# Varying an antibody Fv against a Hyphomicrobium DUF465 protein

A glutamate on a helix, touched by both antibody chains, stands out at this site on the DUF465 domain-containing protein from Hyphomicrobium. Other acidic residues lie beside it, and arginines, lysines and nonpolar side chains make up much of the remaining surface.

Target sequence: MDNLPDVWQDSYICNLFWRQMMAITAHLAELAEKHRALEERIDQVVARPGSDDIEIRRLKQEKLKLKDEMERLRRETRH

Starting Fv: VH: QVQLQESGPGLVKPSETLSLTCTVSGFSMSALKFHWVRQAPGKGLEWLGVISSSGSANYNTPFTSRLTISVDTSKNQFSLKLSSVTAADTAVYYCARSATSKLDHWGQGTLVTVSS VL: EIVLTQSPDFQSVTPKEKVTITCRASQSIEYLLHWYQQKPDQSPKLLIKRISSLESGIPSRFSGSGSGTDFTLTINSLEAEDAATYYCQQGFDDPYTFGQGTKLEIK

Computed backbone of the complex, before any changes:
């Protein structure tokens, strides 16, 4: 009756998984906010007189990088 | 001022190819995307596809075998060809543009009727 | 393909009343949800972008809210000119998709 119950091990493992899920969720929220900010900046650049197509392309590349990272993290949480 | 205008035949015979052109003005096409959206009479909006100013196109799945979207930035135009049409392709066809994920400017639309 | 389901399909409304239209996505589309207004015999017009930002020139009686999968368009005091069909659209993934539409009529 002196064995520490598996509850200590299970509780510790559950805590680690829960913290990992919360960290991934927080990181996804950060990436989503950066992605939103890039969309707003692209809208602002497009609305200005005279096209700045180099800046628009640069911002779209950065937005694509954010989307790719978000999709990678989402696939990780599905498994 | 940003403008998009659809043009093309209003009547197309079954089994033939529907061909439309959108002429844009008031902005540079560079670094933007150009969409075709249709609406059957009394029905909702259906996204057909998109093309970038560089010519990279993406089509809605049911249309991949019949639809071609093209762009000619020297003419301020992009176009739609839909082959092998049937009565189910009767709709108002809209062109639209986007910089991001929203379609911020639309043409006035053109009705295309597929009928013998 | 991401399915957007609007509710209701149709609503007949008295002027000055509050109108609420919902849009539900079949999966998370984050904030990439936009609303369009289409008046009879006209092309669609961008009304609200990215859930809640009003497009330039849109009256403040229009507002949007929601996140992830559940989104709402609100007209706080309906005007006669608001009689139209309203569509939500997701720009999260290709193909872009629209809700089936909500038609508002004035009593």
């Amino acid at each position: 009756m002196d064995n520490l119950p598996d509850v200590w091990q299970d509780s510790y493992i559950c805590n680690l998984f829960w913290r990992q899920m919360m960290a991934i969720t927080a990181h996804l929220a950060e990436l989503a906010e950066k992605h939103r900010a890039l969309e707003e900046r692209i809208d602002q650049v497009v609305a200005r007189p005279g096209s700045d197509d180099i800046e628009i392309r640069r911002l779209k590349q950065e937005k694509l990088k954010l989307k790719d990272e978000m999709e990678r993290l989402r696939r990780e949480t599905r498994h | 001022q940003v403008q998009l205008q659809e043009s093309g035949p209003g009547l197309v015979k079954p089994s033939e190819t529907l061909s439309l052109t959108c002429t844009v003005s008031g902005f540079s096409m560079s670094a933007l995307k150009f969409h075709w959206v249709r609406q059957a009479p009394g029905k909702g909006l259906e996204w057909l596809g998109v093309i970038s100013s560089s010519g990279s196109a993406n089509y809605n799945t049911p249309f991949t075998s019949r639809l071609t979207i093209s762009v000619d930035t020297s003419k301020n135009q992009f176009s739609l060809k839909l082959s092998s049409v049937t009565a189910a392709d009767t709709a108002v066809y809209y062109c639209a543009r986007s910089a991001t994920s929203k379609l911020d400017h639309w043409g006035q639309g053109t009705l295309v009727t597929v009928s013998s | 393909e991401i399915v957007l389901t609007q509710s209701p399909d149709f609503q007949s409304v008295t002027p000055k009343e509050k109108v609420t239209i919902t849009c539900r996505a079949s999966q998370s589309i984050e904030y990439l949800l936009h609303w369009y207004q289409q008046k009879p015999d006209q092309s669609p017009k961008l009304l609200i972008k990215r859930i809640s930002s009003l497009e330039s020139g849109i009256p403040s009686r229009f507002s949007g809210s929601g996140s992830g999968t559940d989104f709402t368009l609100t007209i706080n005091s309906l005007e006669a000119e608001d009689a139209a069909t309203y569509y939500c659209q997701q720009g999260f993934d290709d193909p872009y998709t629209f809700g089936q539409g909500t038609k508002l009529e004035i009593k």

HC and LC mark residues of the binder's heavy and light chains, and all other residues belong to the target. Numbering is sequential along each chain. The structures are computer models, and the effects on binding are predicted from them, not measured. Each mutant is compared with the parent sequence, the best design up to that point.

## 1. HC Thr100 to Lys and LC Tyr31 to Thr

Changing HC Thr100 to Lys and LC Tyr31 to Thr makes predicted binding far weaker. In the parent sequence, the CDR-H3 threonine rests against target Glu39 and Ile42, while the CDR-L1 tyrosine lies against His35 and Arg36 and hydrogen bonds to them. The mutant cannot be placed reliably. Crowding by the long lysine and loss of the aromatic ring are both plausible causes.

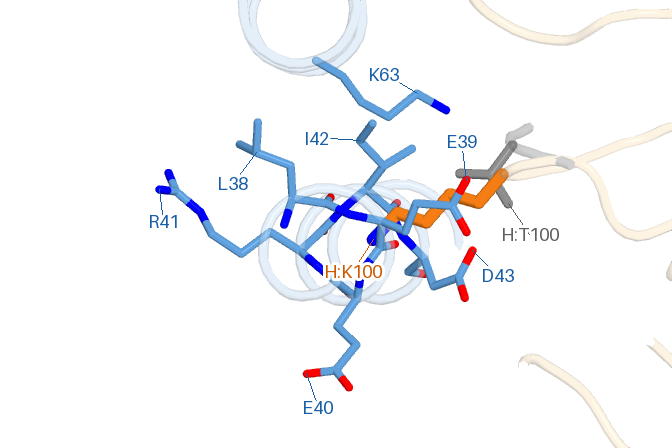
HC Thr100 to Lys is overlaid on the parent pose, with the old side chain gray, the new one orange, and target residues including Glu39, Ile42 and Lys63 blue. These views use one predicted model apiece and draw its polar contacts as dashes; the text counts only contacts that most of the models share.

## 2. HC Ser28 to Gln

With HC Ser28 to Gln, in CDR-H1, the ranking is essentially unchanged. Serine has no lasting contact with the target, and the longer glutamine only grazes Asp53, suggesting a peripheral position. Contacts gained by LC Arg50 and LC Phe92 bring no clear benefit, and the mutation is not kept.

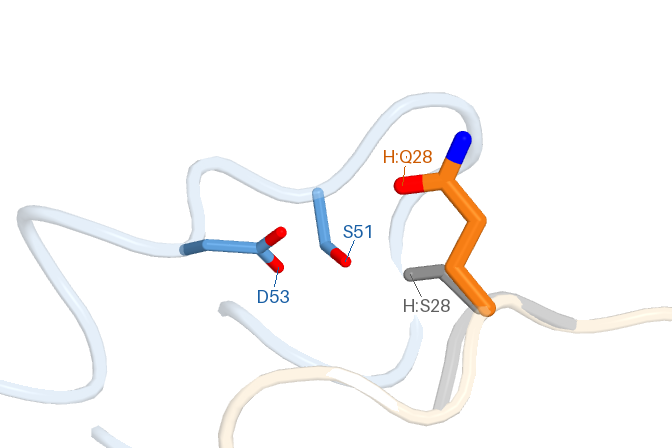
HC Ser28 to Gln is shown with target Ser51 and Asp53.

## 3. HC Ala31 to Tyr and HC Ser101 to Thr

The mutant combining HC Ala31 to Tyr with HC Ser101 to Thr ranks lower. The CDR-H1 alanine touches target Ile56 and makes a backbone hydrogen bond with Lys60, while the CDR-H3 serine hydrogen bonds to Glu39. Both replacements add bulk, but the mutant's pose is uncertain and neither can be singled out.

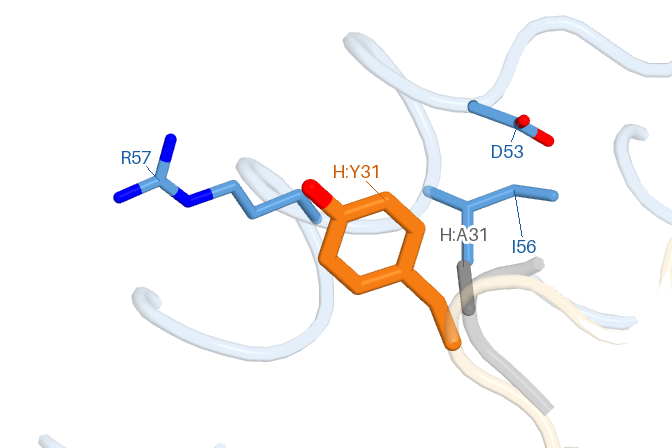
HC Ala31 to Tyr appears beside target Asp53, Ile56 and Arg57.

## 4. LC Arg50 to Tyr

LC Arg50 to Tyr gives a poorer predicted binder. This CDR-L2 arginine forms salt bridges with target Glu39 and Asp43 and leans on Glu40. No dependable pose emerges for tyrosine, but a neutral ring probably complements this acidic patch less well than a positive guanidinium group.

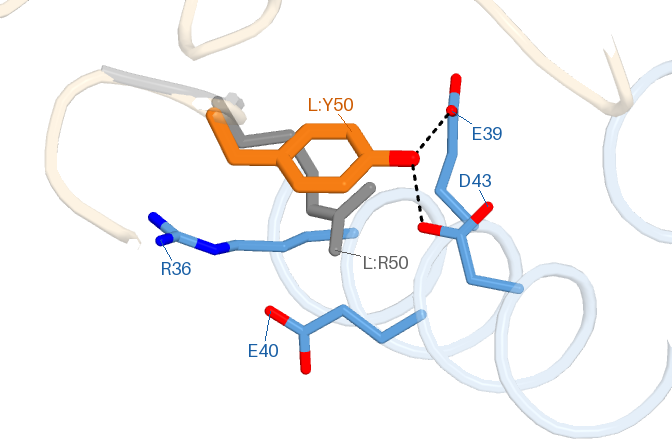
LC Arg50 to Tyr is drawn with target Arg36, Glu39, Glu40 and Asp43.

## 5. HC Lys102 to Pro and LC Arg50 to His

When HC Lys102 to Pro accompanies LC Arg50 to His, the modelled interface deteriorates sharply. The CDR-H3 lysine, like the arginine, pairs with target Asp43. Proline is neutral and histidine mostly so, which may leave the acidic patch short of countercharge, although the mutant's placement is too uncertain to show this.

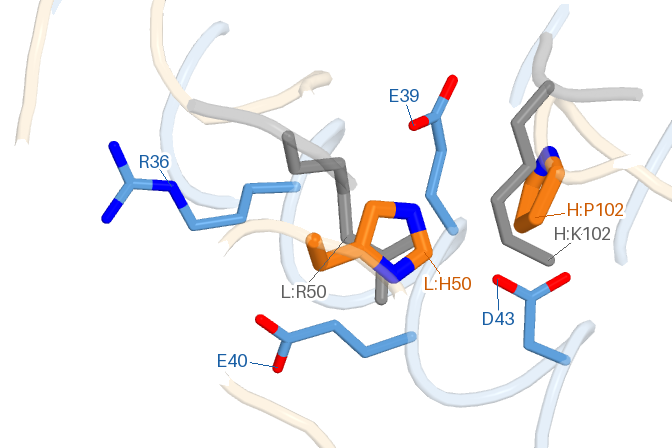
LC Arg50 to His and HC Lys102 to Pro appear with target Arg36, Glu39, Glu40 and Asp43.

## 6. LC Glu30 to Gln

Predicted binding is much weaker after LC Glu30 to Gln. The CDR-L1 glutamate forms a salt bridge with target Arg74, and glutamine keeps its shape without its charge. It may give up that attraction while offering nothing in exchange, but no reliable pose is available to explain so large a drop.

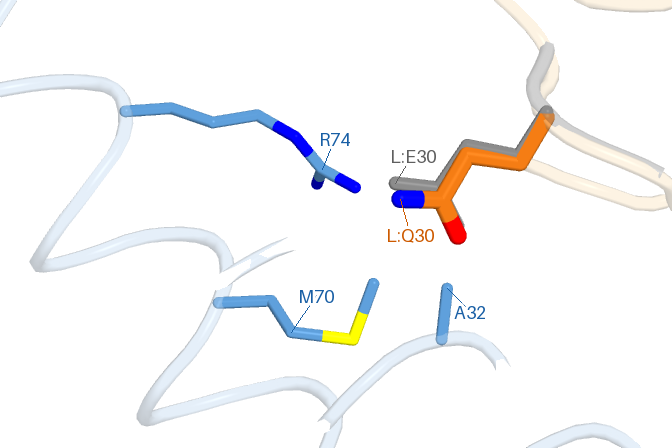
LC Glu30 to Gln is overlaid on the parent pose near target Ala32, Met70 and Arg74.

## 7. HC Lys33 to Gln

HC Lys33 to Gln, in CDR-H1, ranks higher. The lysine only brushes target Lys60, and glutamine makes no persistent contact, so new bonds do not explain the gain. Relief of repulsion between nearby positive charges is a reasonable inference. This mutant becomes the parent sequence.

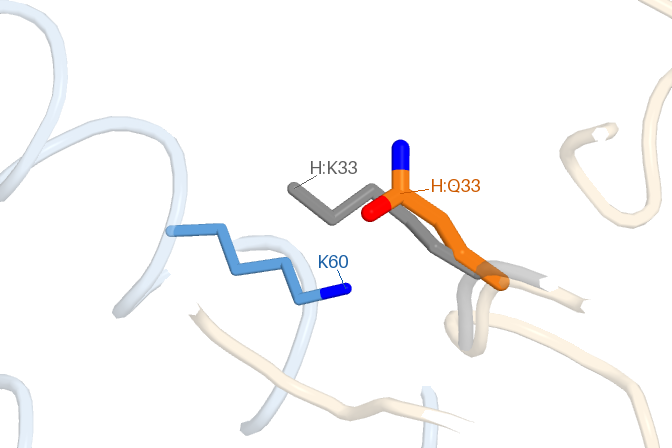
HC Lys33 to Gln is shown with target Lys60.

## 8. HC Ser101 to Thr

On its own, HC Ser101 to Thr weakens predicted binding. In these models both serine and threonine make only glancing contact with target Glu39, leaving the difference unexplained. Threonine retains the hydroxyl, so its extra methyl group may suit the CDR-H3 loop poorly.

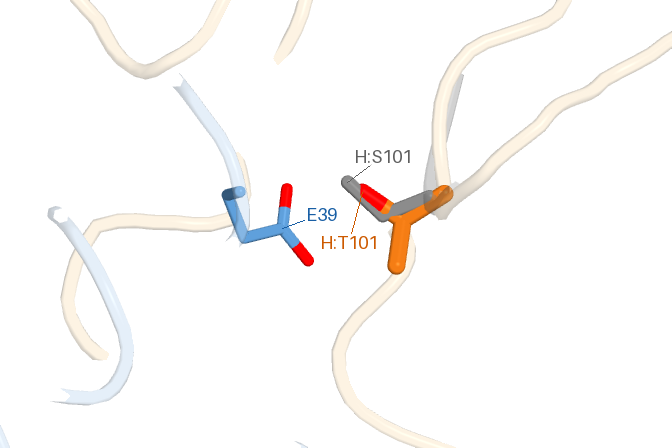
HC Ser101 to Thr appears beside target Glu39.

## 9. HC Thr100 to Leu and LC Leu32 to Ile

Together, HC Thr100 to Leu and LC Leu32 to Ile yield a far poorer predicted binder. The threonine sits against target Glu39 and Ile42, whereas LC Leu32, in CDR-L1, merely skims Glu39. The mutant has no trustworthy pose. A larger residue at HC 100 may fit badly, as suspected in mutant 1, but the LC mutation could also contribute.

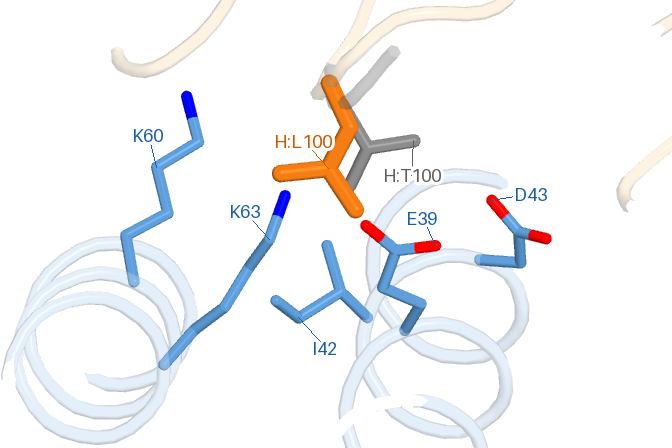
HC Thr100 to Leu is drawn with target Glu39, Ile42, Asp43, Lys60 and Lys63.

## 10. HC Lys102 to Pro

With HC Lys102 to Pro alone, the modelled interface deteriorates. The salt bridge to target Asp43 disappears, and proline makes no stable contact in its place. LC Lys49 now touches Asp43, evidently without making up the loss. The missing charge is a likely cause, though proline may also constrain the loop.

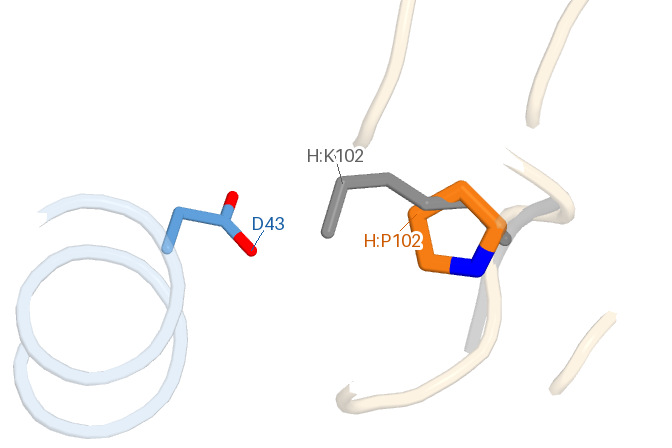
HC Lys102 to Pro is shown with target Asp43.

## 11. LC Ser52 to Asn and LC Ser53 to Thr

LC Ser52 to Asn and LC Ser53 to Thr, both in CDR-L2, strengthen predicted binding. Each serine scarcely reaches target Arg36. The longer asparagine hydrogen bonds to it, while threonine remains marginal, and HC Thr100 gains a hydrogen bond to Lys63. An amide oxygen is a good partner for arginine, but the credit belongs to the pair, and both mutations enter the parent sequence.

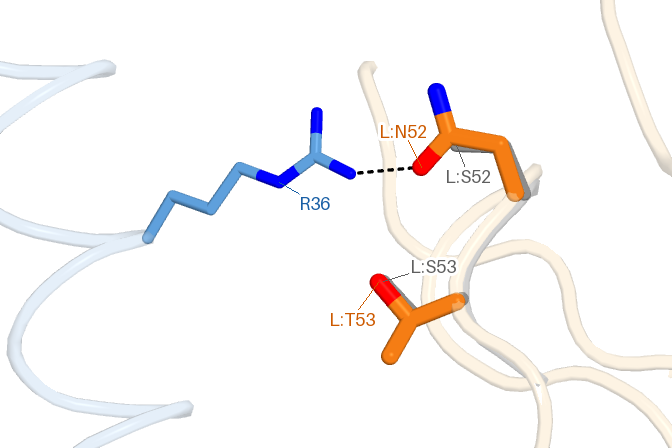
LC Ser52 to Asn and LC Ser53 to Thr appear with target Arg36.

## 12. HC Ala31 to Val

HC Ala31 to Val leaves predicted binding about level. Either residue lies against target Asp53, Ile56 and Arg57 and keeps the backbone hydrogen bond with Lys60. Elsewhere, LC Phe92 gains contact with Arg74, while HC Ser30 loses packing and HC Thr100 loses hydrogen bonds. Modest extra bulk seems tolerable, but alanine stays.

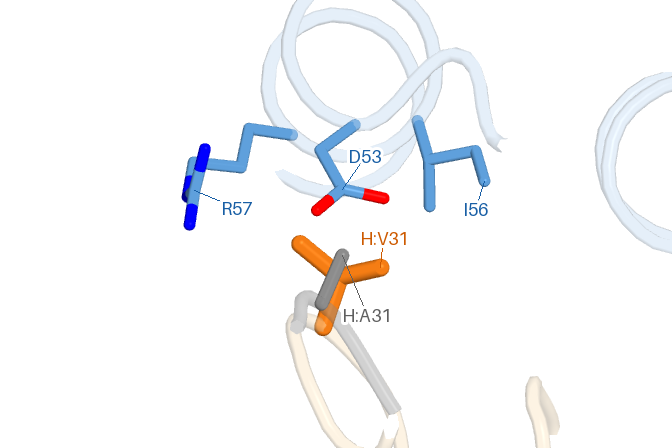
HC Ala31 to Val is drawn with target Asp53, Ile56 and Arg57.

## 13. HC Ala31 to Tyr and LC Arg50 to His

The combination of HC Ala31 to Tyr and LC Arg50 to His ranks lower. Tyrosine loses alanine's contact with target Ile56, and neighbouring HC Ser30 no longer hydrogen bonds to Asp53 or Arg57. Histidine hydrogen bonds to Glu39 but lacks arginine's salt bridges. Either disturbance could account for the decline.

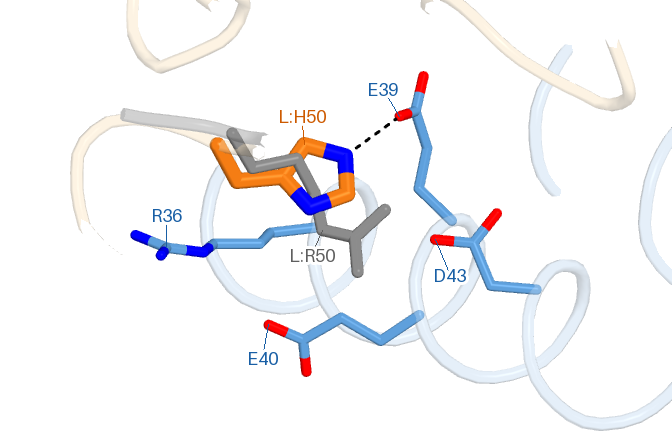
LC Arg50 to His is shown with target Arg36, Glu39, Glu40 and Asp43.

## 14. LC Arg50 to Trp

LC Arg50 to Trp produces a poorer predicted binder. The indole covers target Glu39, Glu40 and Asp43 and hydrogen bonds to Glu39, but the salt bridges are gone. HC Asp104 now lies near the like-charged Asp43, and HC Thr100 loses its bond to Lys63. Broad packing appears to be an inadequate substitute for charge here.

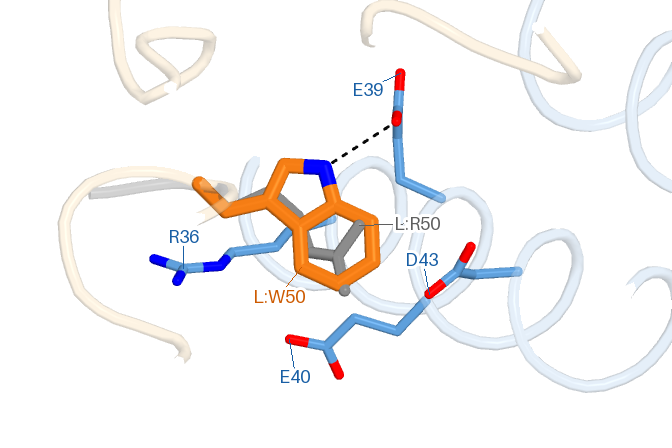
LC Arg50 to Trp appears beside target Arg36, Glu39, Glu40 and Asp43.

## 15. LC Glu30 to Tyr

After LC Glu30 to Tyr, the modelled interface improves. The salt bridge with target Arg74 gives way to packing against Ala32 and Met70. LC Leu32 and LC Phe92 gain contact with His35 and Lys67, respectively, although HC Thr100 loses hydrogen bonds. Negative charge is therefore dispensable at LC 30: the ring probably repays its loss by covering nonpolar surface, as glutamine presumably cannot. Tyrosine joins the parent sequence.

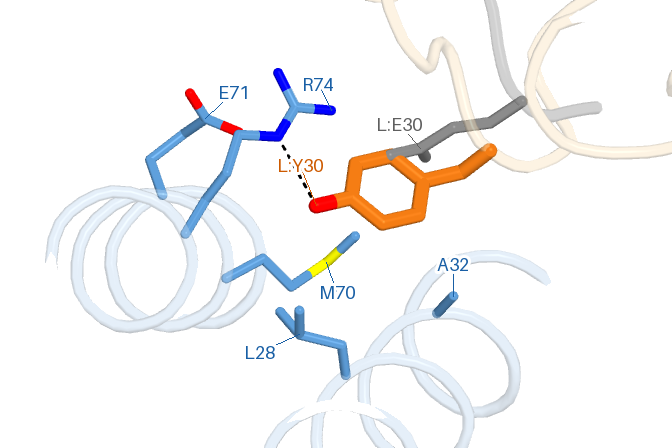
LC Glu30 to Tyr is drawn with target Leu28, Ala32, Met70, Glu71 and Arg74.

## 16. HC Gln33 to Glu and LC Arg50 to His

Pairing HC Gln33 to Glu with LC Arg50 to His makes little difference to the ranking. Histidine again trades the salt bridges for a hydrogen bond to target Glu39, and HC Thr100 gains one to Asp43. Glutamate, like glutamine, hardly meets Lys60, though attraction at a distance might offset the loss of arginine. The contacts do not settle this, and neither mutation is kept.

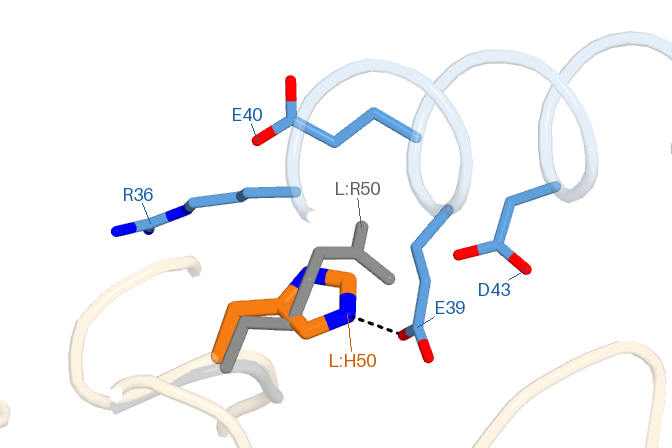
LC Arg50 to His appears with target Arg36, Glu39, Glu40 and Asp43.

## 17. HC Thr100 to Lys and LC Tyr30 to Met

The mutant carrying HC Thr100 to Lys and LC Tyr30 to Met ranks far lower. It replaces the threonine against target Glu39 and Ile42 and the ring against Ala32 and Met70, and its own pose is unresolved. Crowding at HC 100 is again plausible, but cannot be separated from loss of the tyrosine.

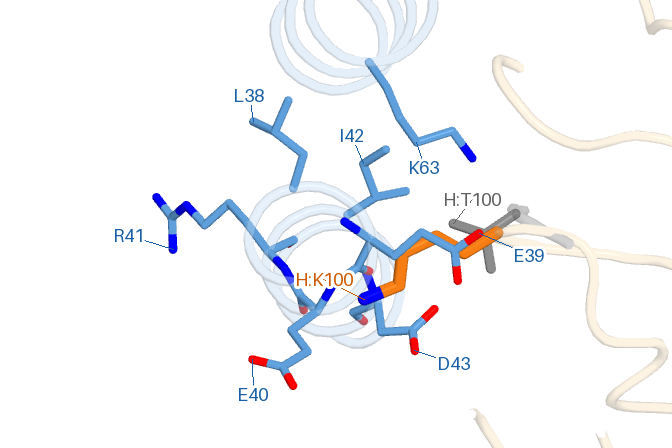
HC Thr100 to Lys is overlaid on the parent pose among target residues including Glu39, Ile42 and Lys63.

## What the predictions favor

The best design overall is mutant 15, which carries HC Lys33 to Gln, LC Glu30 to Tyr, LC Ser52 to Asn and LC Ser53 to Thr. It ranks far above the starting Fv, and its interface is modelled with confidence.

Final Fv: VH: QVQLQESGPGLVKPSETLSLTCTVSGFSMSALQFHWVRQAPGKGLEWLGVISSSGSANYNTPFTSRLTISVDTSKNQFSLKLSSVTAADTAVYYCARSATSKLDHWGQGTLVTVSS VL: EIVLTQSPDFQSVTPKEKVTITCRASQSIYYLLHWYQQKPDQSPKLLIKRINTLESGIPSRFSGSGSGTDFTLTINSLEAEDAATYYCQQGFDDPYTFGQGTKLEIK

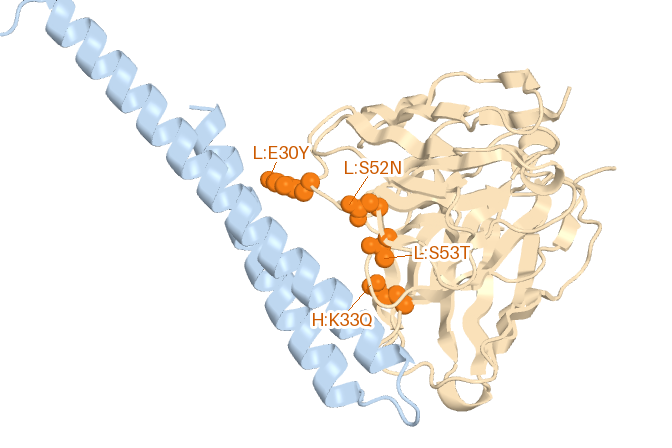
The whole final complex shows the target in pale blue, the binder in pale orange, and side chains that differ from the start as orange spheres.

At the target's acidic patch, the predictions favor positive side chains: LC Arg50 facing Glu39 and Asp43, and HC Lys102 facing Asp43. Beside them they favor small hydroxyl residues, HC Ser101 and probably HC Thr100, although the latter is never varied alone.

In CDR-L1, the preferred design uses aromatic rings, with LC Tyr30 over target Ala32 and Met70 and LC Tyr31 against His35 and Arg36. LC Asn52, introduced with LC Thr53, gives Arg36 a polar partner. In CDR-H1, alanine or valine suits HC 31, and neutral glutamine is preferred to lysine at HC 33, near target Lys60. HC Ser30, HC Leu32, HC Ala99, LC Ser28, LC Phe92 and LC Asp93 also make contacts, but their alternatives are untested.

The predictions discourage aromatic replacements for LC Arg50, proline at HC 102, threonine at HC 101, glutamine at LC 30 and, less certainly, long side chains at HC 100. They favor giving up a salt bridge only where something else, such as well-matched nonpolar packing, appears to repay the loss.